Designing a minibinder against RsfS

The surface this binder covers on RsfS, a ribosomal silencing factor from an unclassified Planctomycetota bacterium, is a patch of strands flanked by short helices and loops. The binder is a helical protein of 66 residues. Nothing here was measured: all structures and outcomes are computed predictions.

The target sequence: MEAKTLAATLARWCQDKKAEEVAVYRVAERLGVADYFVLVTGLNRNHVRALENELHVRAKALGERHQPLEGQELHWWVVMDFSDVVVHLLQPEARAYYDLDRLYHECPRLDWESLPSADDLHAAEA

The starting binder: PRSRAAQIADVVRELIAEGRKEEARETLREAVREGNKAFIRRLLRDVAFLSSEVLEMLVEELRRRQ

Here is the predicted structure of the unmutated complex.
Amino acid sequence: MEAKTLAATLARWCQDKKAEEVAVYRVAERLGVADYFVLVTGLNRNHVRALENELHVRAKALGERHQPLEGQELHWWVVMDFSDVVVHLLQPEARAYYDLDRLYHECPRLDWESLPSADDLHAAEA
Amino acid sequence: PRSRAAQIADVVRELIAEGRKEEARETLREAVREGNKAFIRRLLRDVAFLSSEVLEMLVEELRRRQ
């Protein structure tokens, strides 16, 4: 799947699952390690776990795989690495502590709400 | 056996604990210069678990590289 579409899809799935502060940063030019970082806030440990599971299951159904998850049993900050797109799921206190939005402020934001998701594209082809 | 990214994060943790902040930054700079994208993404994850200060240090070195 194209990285822009995957980023928009993952962001939309998180928003549908009631994540807060959903932001997508284009990091290719400034960091050179991936195309997009998707940042979302889960309200608590159980919510972050539910978001993680939702993304894992739905992405896998579309053939998108992430690297194995390690050292994340507290679900304080979960990183899901889909290579070109990396998802950061953070509890509110983790989001504030790491202040990632400041670290990536100079990276352009993707207007993911205006873009078709994988679900939208598949529905248009049906 | 631990990954190279995790080993580097361990070295950085010890240097920071000993107050050797500039040596920690140089360790990260060398790792970024030599690593491929997958390695650097793993290193970002591993240093984030250390502290926000180390994460910021790594992000600064990534920007300098660009």

Each design edits the parent, the best binder so far, and replaces it only by doing better.

What happens with S51->P and E56->R? Predicted binding is essentially unchanged. Position 51 only grazes the target's Y97 and Y98 either way. R56 still touches the target's L103 but loses the salt bridge to R102, while the binder's R45 finds one with the target's E70, which may compensate. Neither edit is kept.

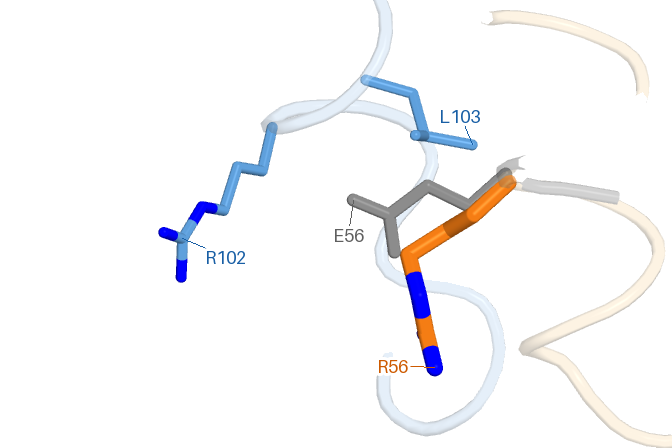
E56->R beside the target's R102 and L103, with the old side chain gray, the new one orange and target residues blue. These views use one predicted model apiece and draw its polar contacts as dashes; some don't hold up in repeat predictions, and the text doesn't count them.

How about K37->R with L62->K? The modelled interface deteriorates sharply, and the binder has no reliable placement. Both original side chains lie against the target's V33. Putting a charge where leucine meets valine is a plausible cause, though the arginine could contribute.

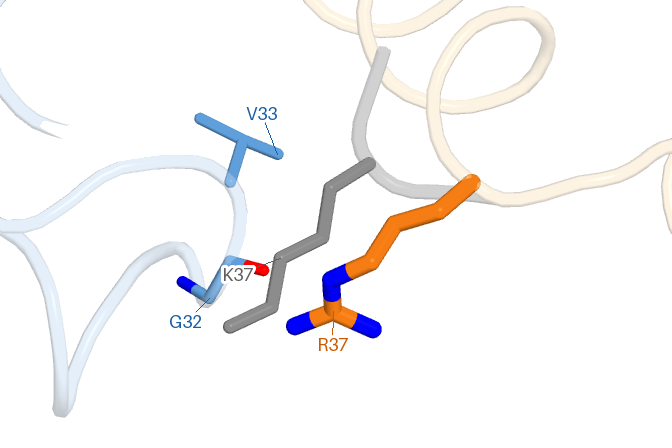
K37->R, overlaid on the parent's pose, near the target's G32 and V33.

What do L44->F and E56->G do? They are predicted to destabilize the complex greatly. The phenylalanine reaches the target's F37, W77 and H88, whereas leucine only brushed V33 and F37. But G56 gives up the target's R102 and L103, and the binder's V59 loses the target's Y104. Glycine may weaken its helix, or the new ring may crowd the fit.

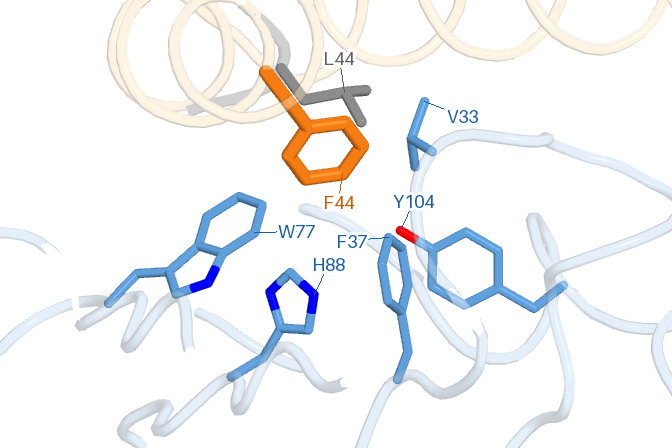
L44->F among the target's V33, F37, W77, H88 and Y104.

What if I40->L comes with R41->L? Predicted binding is much reduced. Position 40 stays against the target's V33. R41, however, made a salt bridge to the target's D81 and a hydrogen bond to the V33 backbone, and leucine can make neither, although it touches F37, D81 and V86. The binder's K37 takes over the bridge, apparently without making up the loss.

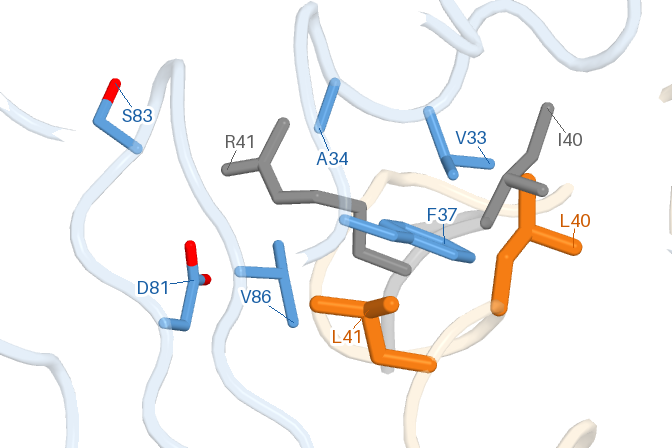
R41->L and I40->L with the target's V33, A34, F37, D81, S83 and V86.

How do A48->W and Q66->L fare? The modelled interface deteriorates badly. W48 keeps alanine's contact with the target's W77 and adds Q72. At the binder's tip, L66 rests on the target's R30, L31 and G32 but loses glutamine's hydrogen bond to the L31 backbone. Either the added bulk or the missing bond could be responsible.

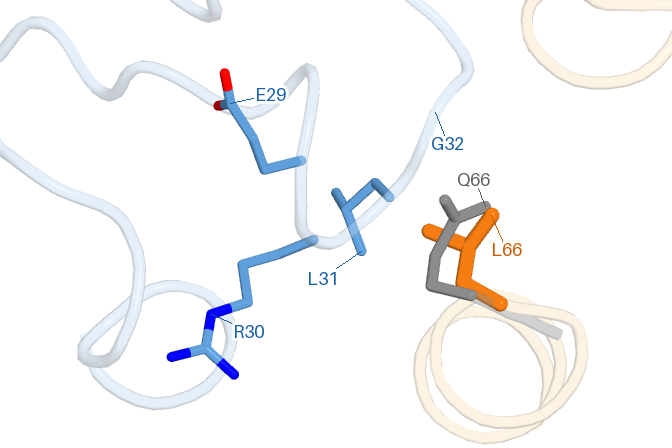
Q66->L next to the target's E29, R30, L31 and G32.

What about R45->K and A48->V? This pair is predicted to destabilize the complex. K45 stays on the target's V79 and adds a hydrogen bond to the P68 backbone, while V48 retains the target's W77 and the backbone bond to Y98. The contacts offer no explanation, though valine suits a helix less well than alanine.

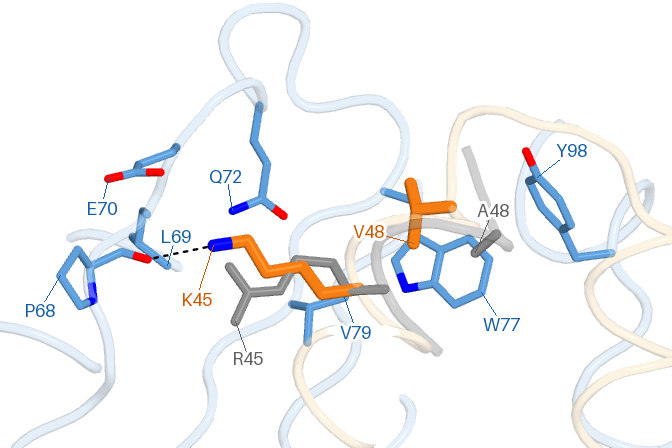
R45->K and A48->V with the target's P68, E70, W77, V79 and Y98.

Where do R25->L and S52->D lead? Predicted binding is drastically reduced, with no dependable docking. R25 has no lasting target contact, whereas S52 sits against the target's Y97 and Y98. A negative charge may be poorly accommodated beside those rings, but the edit at 25 could also disturb the binder's fold.

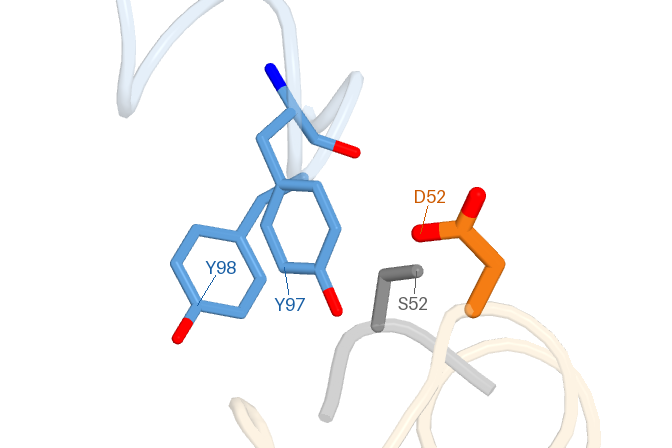
S52->D, overlaid on the parent's pose, beside the target's Y97 and Y98.

And A48->P with S52->R? The modelled interface fares about the same. P48 touches the target's W77 but loses the backbone bond to Y98. R52 keeps both target tyrosines and adds a hydrogen bond to the Y97 backbone, so a long, positive side chain seems tolerable here. The starting design remains the parent.

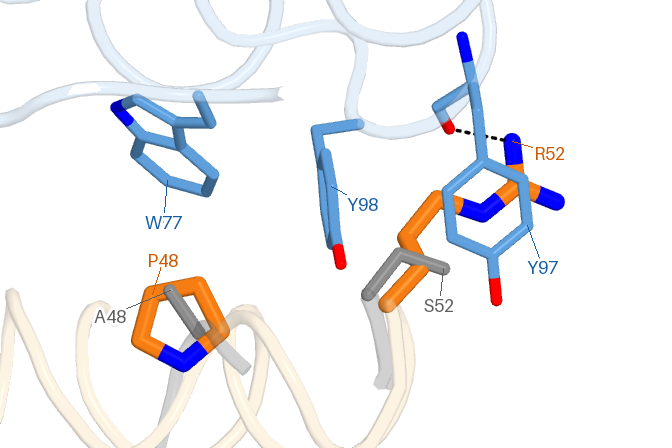
S52->R and A48->P against the target's W77, Y97 and Y98.

What comes of I40->V and R45->Q? Predicted binding hardly moves. V40 still meets the target's V33, and Q45 still meets V79. That contact evidently needs no positive charge, which casts some suspicion on valine at 48 in the earlier pairing with lysine.

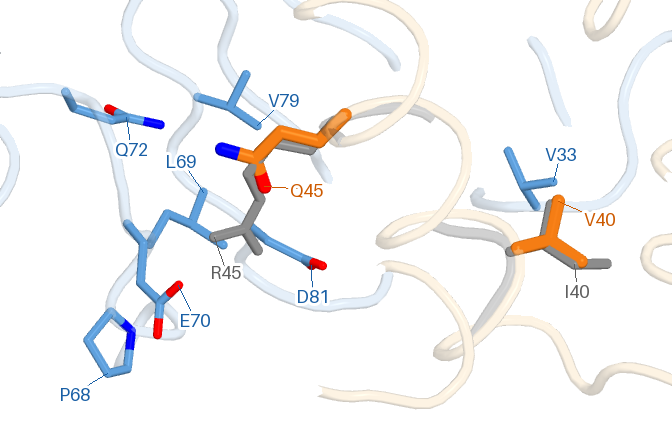
R45->Q and I40->V with target residues including V33, E70 and V79.

What is the effect of R42->A and E56->Q? Predicted binding is reduced. Position 42 makes no persistent target contact before or after. Q56 holds on to the target's L103 but cannot form the salt bridge with R102. That may matter, yet the design with arginine at 56 lost the same bridge at no net cost, so losing R42 may count too.

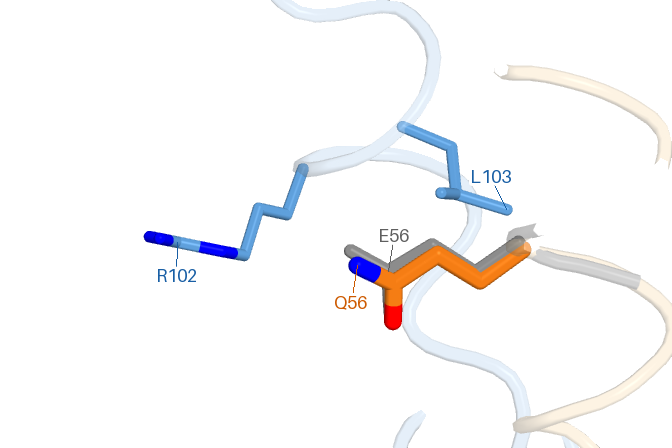
E56->Q beside the target's R102 and L103.

How does the binder respond to F49->I and R63->V? The modelled interface improves. F49 only skimmed the target's G71, W77 and Y98, and I49 makes no regular contact. Position 63 trades a hydrogen bond to the target's L103 backbone for contact with R30, and the binder's L55 gains the target's Y98. Removing a positive charge near the target's R30 may help, though neither edit is tested alone. Both carry forward into the new parent.

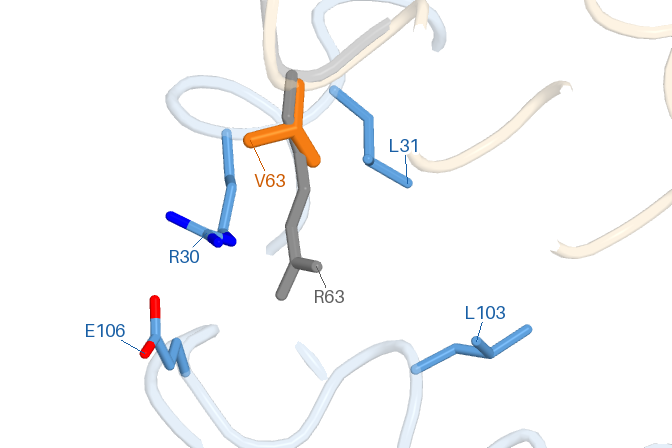
R63->V among the target's R30, L31, L103 and E106.

What follows from S51->Y and V63->W? These are predicted to destabilize the complex. Y51 makes no more of the target's Y97 and Y98 than serine did, and W63 touches R30 just as valine did. The binder's L62 shifts from the target's V33 to L31, hinting that the extra bulk nudges the helix.

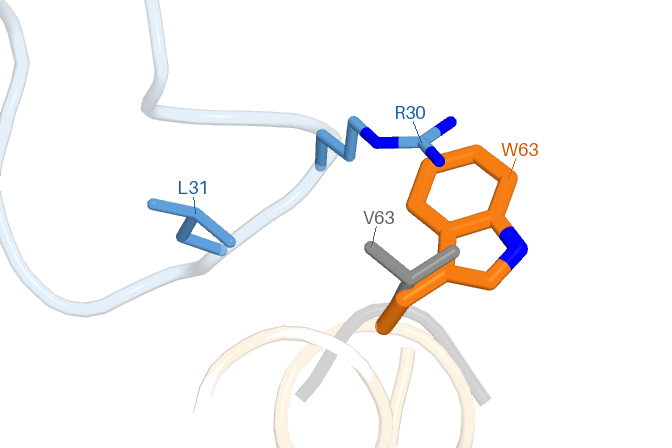
V63->W next to the target's R30 and L31.

What about L44->K together with L55->R? Predicted binding is severely reduced, and no convincing complex forms. In the parent, L55 nestles against the target's W77, Y98 and L103, while L44 lies near V33 and F37. Both edits push charge toward a greasy surface, where shedding water is probably too costly.

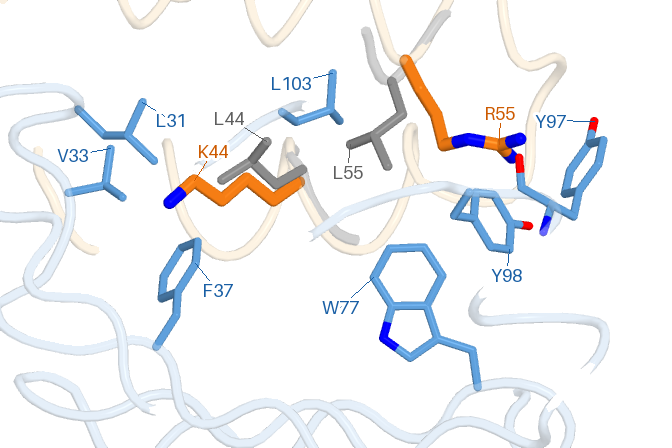
L55->R and L44->K, overlaid on the parent's pose, with the target's V33, F37, W77, Y98 and L103.

How does R45->A do alongside A48->V? The modelled interface deteriorates. Both positions keep their target partners, V79 and W77. Elsewhere, the binder's R42 loses a salt bridge this parent makes to the target's E70, and the binder's S52 loses its backbone bond to the target's Y97. Valine at 48 now features in two setbacks, though never on its own.

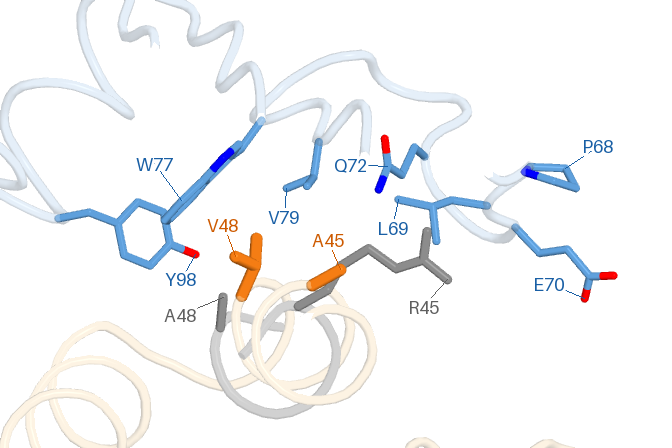
R45->A and A48->V with the target's P68, E70, W77, V79 and Y98.

What happens with I40->T and V63->G? Predicted binding is reduced. T40 remains against the target's V33, but G63 nearly loses touch with R30. With no side chain and little liking for helices, glycine is a reasonable suspect.

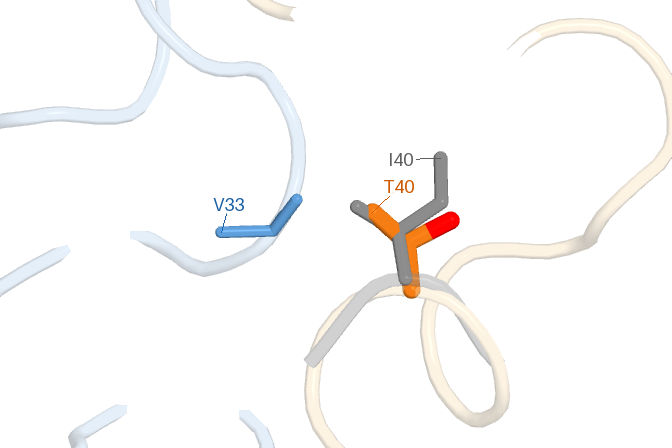
I40->T beside the target's V33.

And K37->T with V59->M? A large destabilization of the complex is predicted. T37 keeps the target's V33, and M59 adds L31 to its contact with Y104, while the bridge from the binder's R42 to the target's E70 disappears. These changes do not readily explain so big a drop.

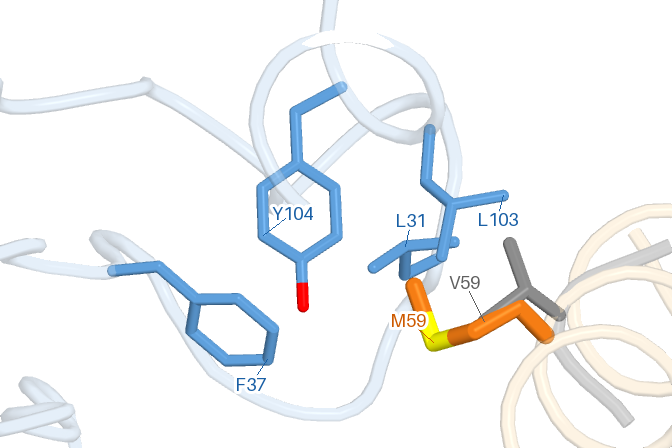
V59->M among the target's L31, F37, L103 and Y104.

What do I40->N and S52->P bring? They are predicted to stabilize the complex. N40 all but leaves the target's V33. P52 loses the backbone hydrogen bond to the target's Y97 but stays against Y97 and Y98, and proline suits both aromatic faces and the start of a helix, where it sits. The binder's L44 and L55 gain the target's F37 and L100, respectively, and the backbone bond to Y98 passes from the binder's A48 to I49. The credit cannot be divided, and both edits enter the new parent.

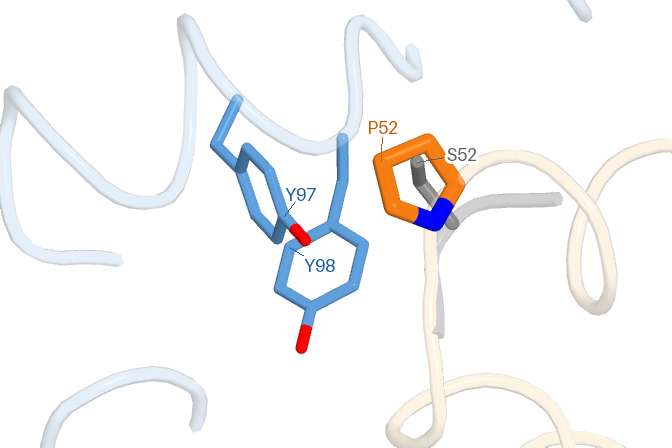
S52->P against the target's Y97 and Y98.

How do L44->I and V47->A turn out? The modelled interface deteriorates. I44 still touches the target's F37, and position 47 stays out of contact. But the binder's I49 and L55 lose their links to the target's Y98, and the binder's R45 loses a hydrogen bond to the target's P68 backbone. Altered packing may have shifted the helix.

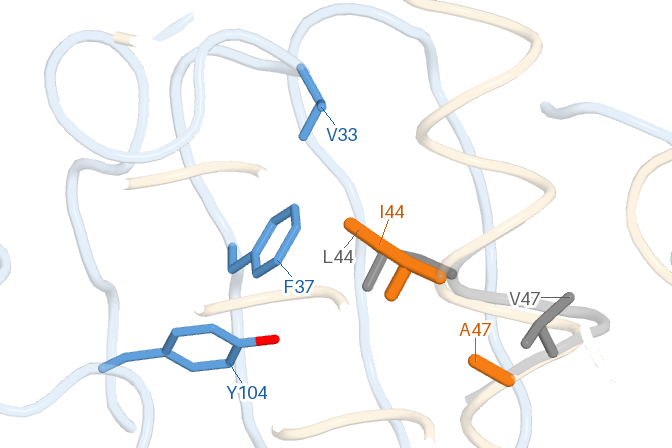
L44->I and V47->A with the target's V33, F37 and Y104.

The best design overall carries I40->N, F49->I, S52->P and R63->V. It has a confidently modelled interface and better predicted binding than the start.

Its sequence: PRSRAAQIADVVRELIAEGRKEEARETLREAVREGNKAFNRRLLRDVAILSPEVLEMLVEELVRRQ

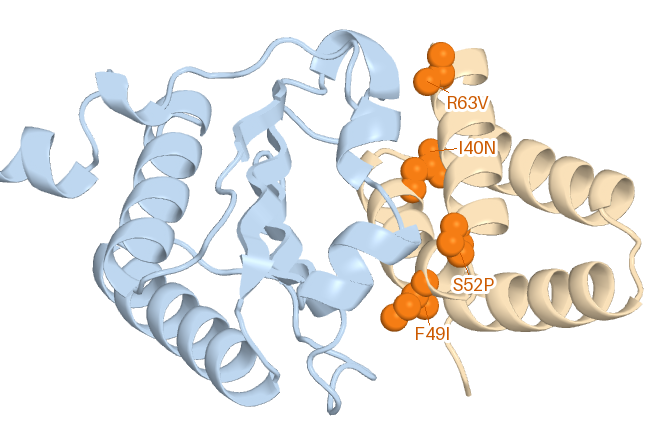
The final complex, with the target pale blue, the binder pale orange and side chains that differ from the start as orange spheres.

So what does this target want? Because the edits came in pairs, the lessons are inferences. The predictions favor a nonpolar center on the binder's third and fourth helices: leucine at 44 against the target's F37, alanine at 48 and isoleucine at 49 against W77, proline at 52 against Y97 and Y98, and leucine at 55 among W77, Y98, L100 and L103. Further along, the binder's V59, L62 and V63 cover the target's Y104, V33 and R30, respectively.

Around that center, the predictions favor polar partners. The binder's R41 pairs with the target's D81 and the V33 backbone, and Q66 bonds to the target's backbone at E29. The binder's R42 and R45 reach the target's E70, and E56 reaches R102, although 45 and 56 appear to allow some substitution, as does 40. The changes to avoid, going by the predictions, are charge at 44, 55 or 62, aspartate at 52, leucine at 41, glycine at 56 or 63, valine at 48, and extra bulk such as phenylalanine at 44, methionine at 59 or tryptophan at 48 or 63.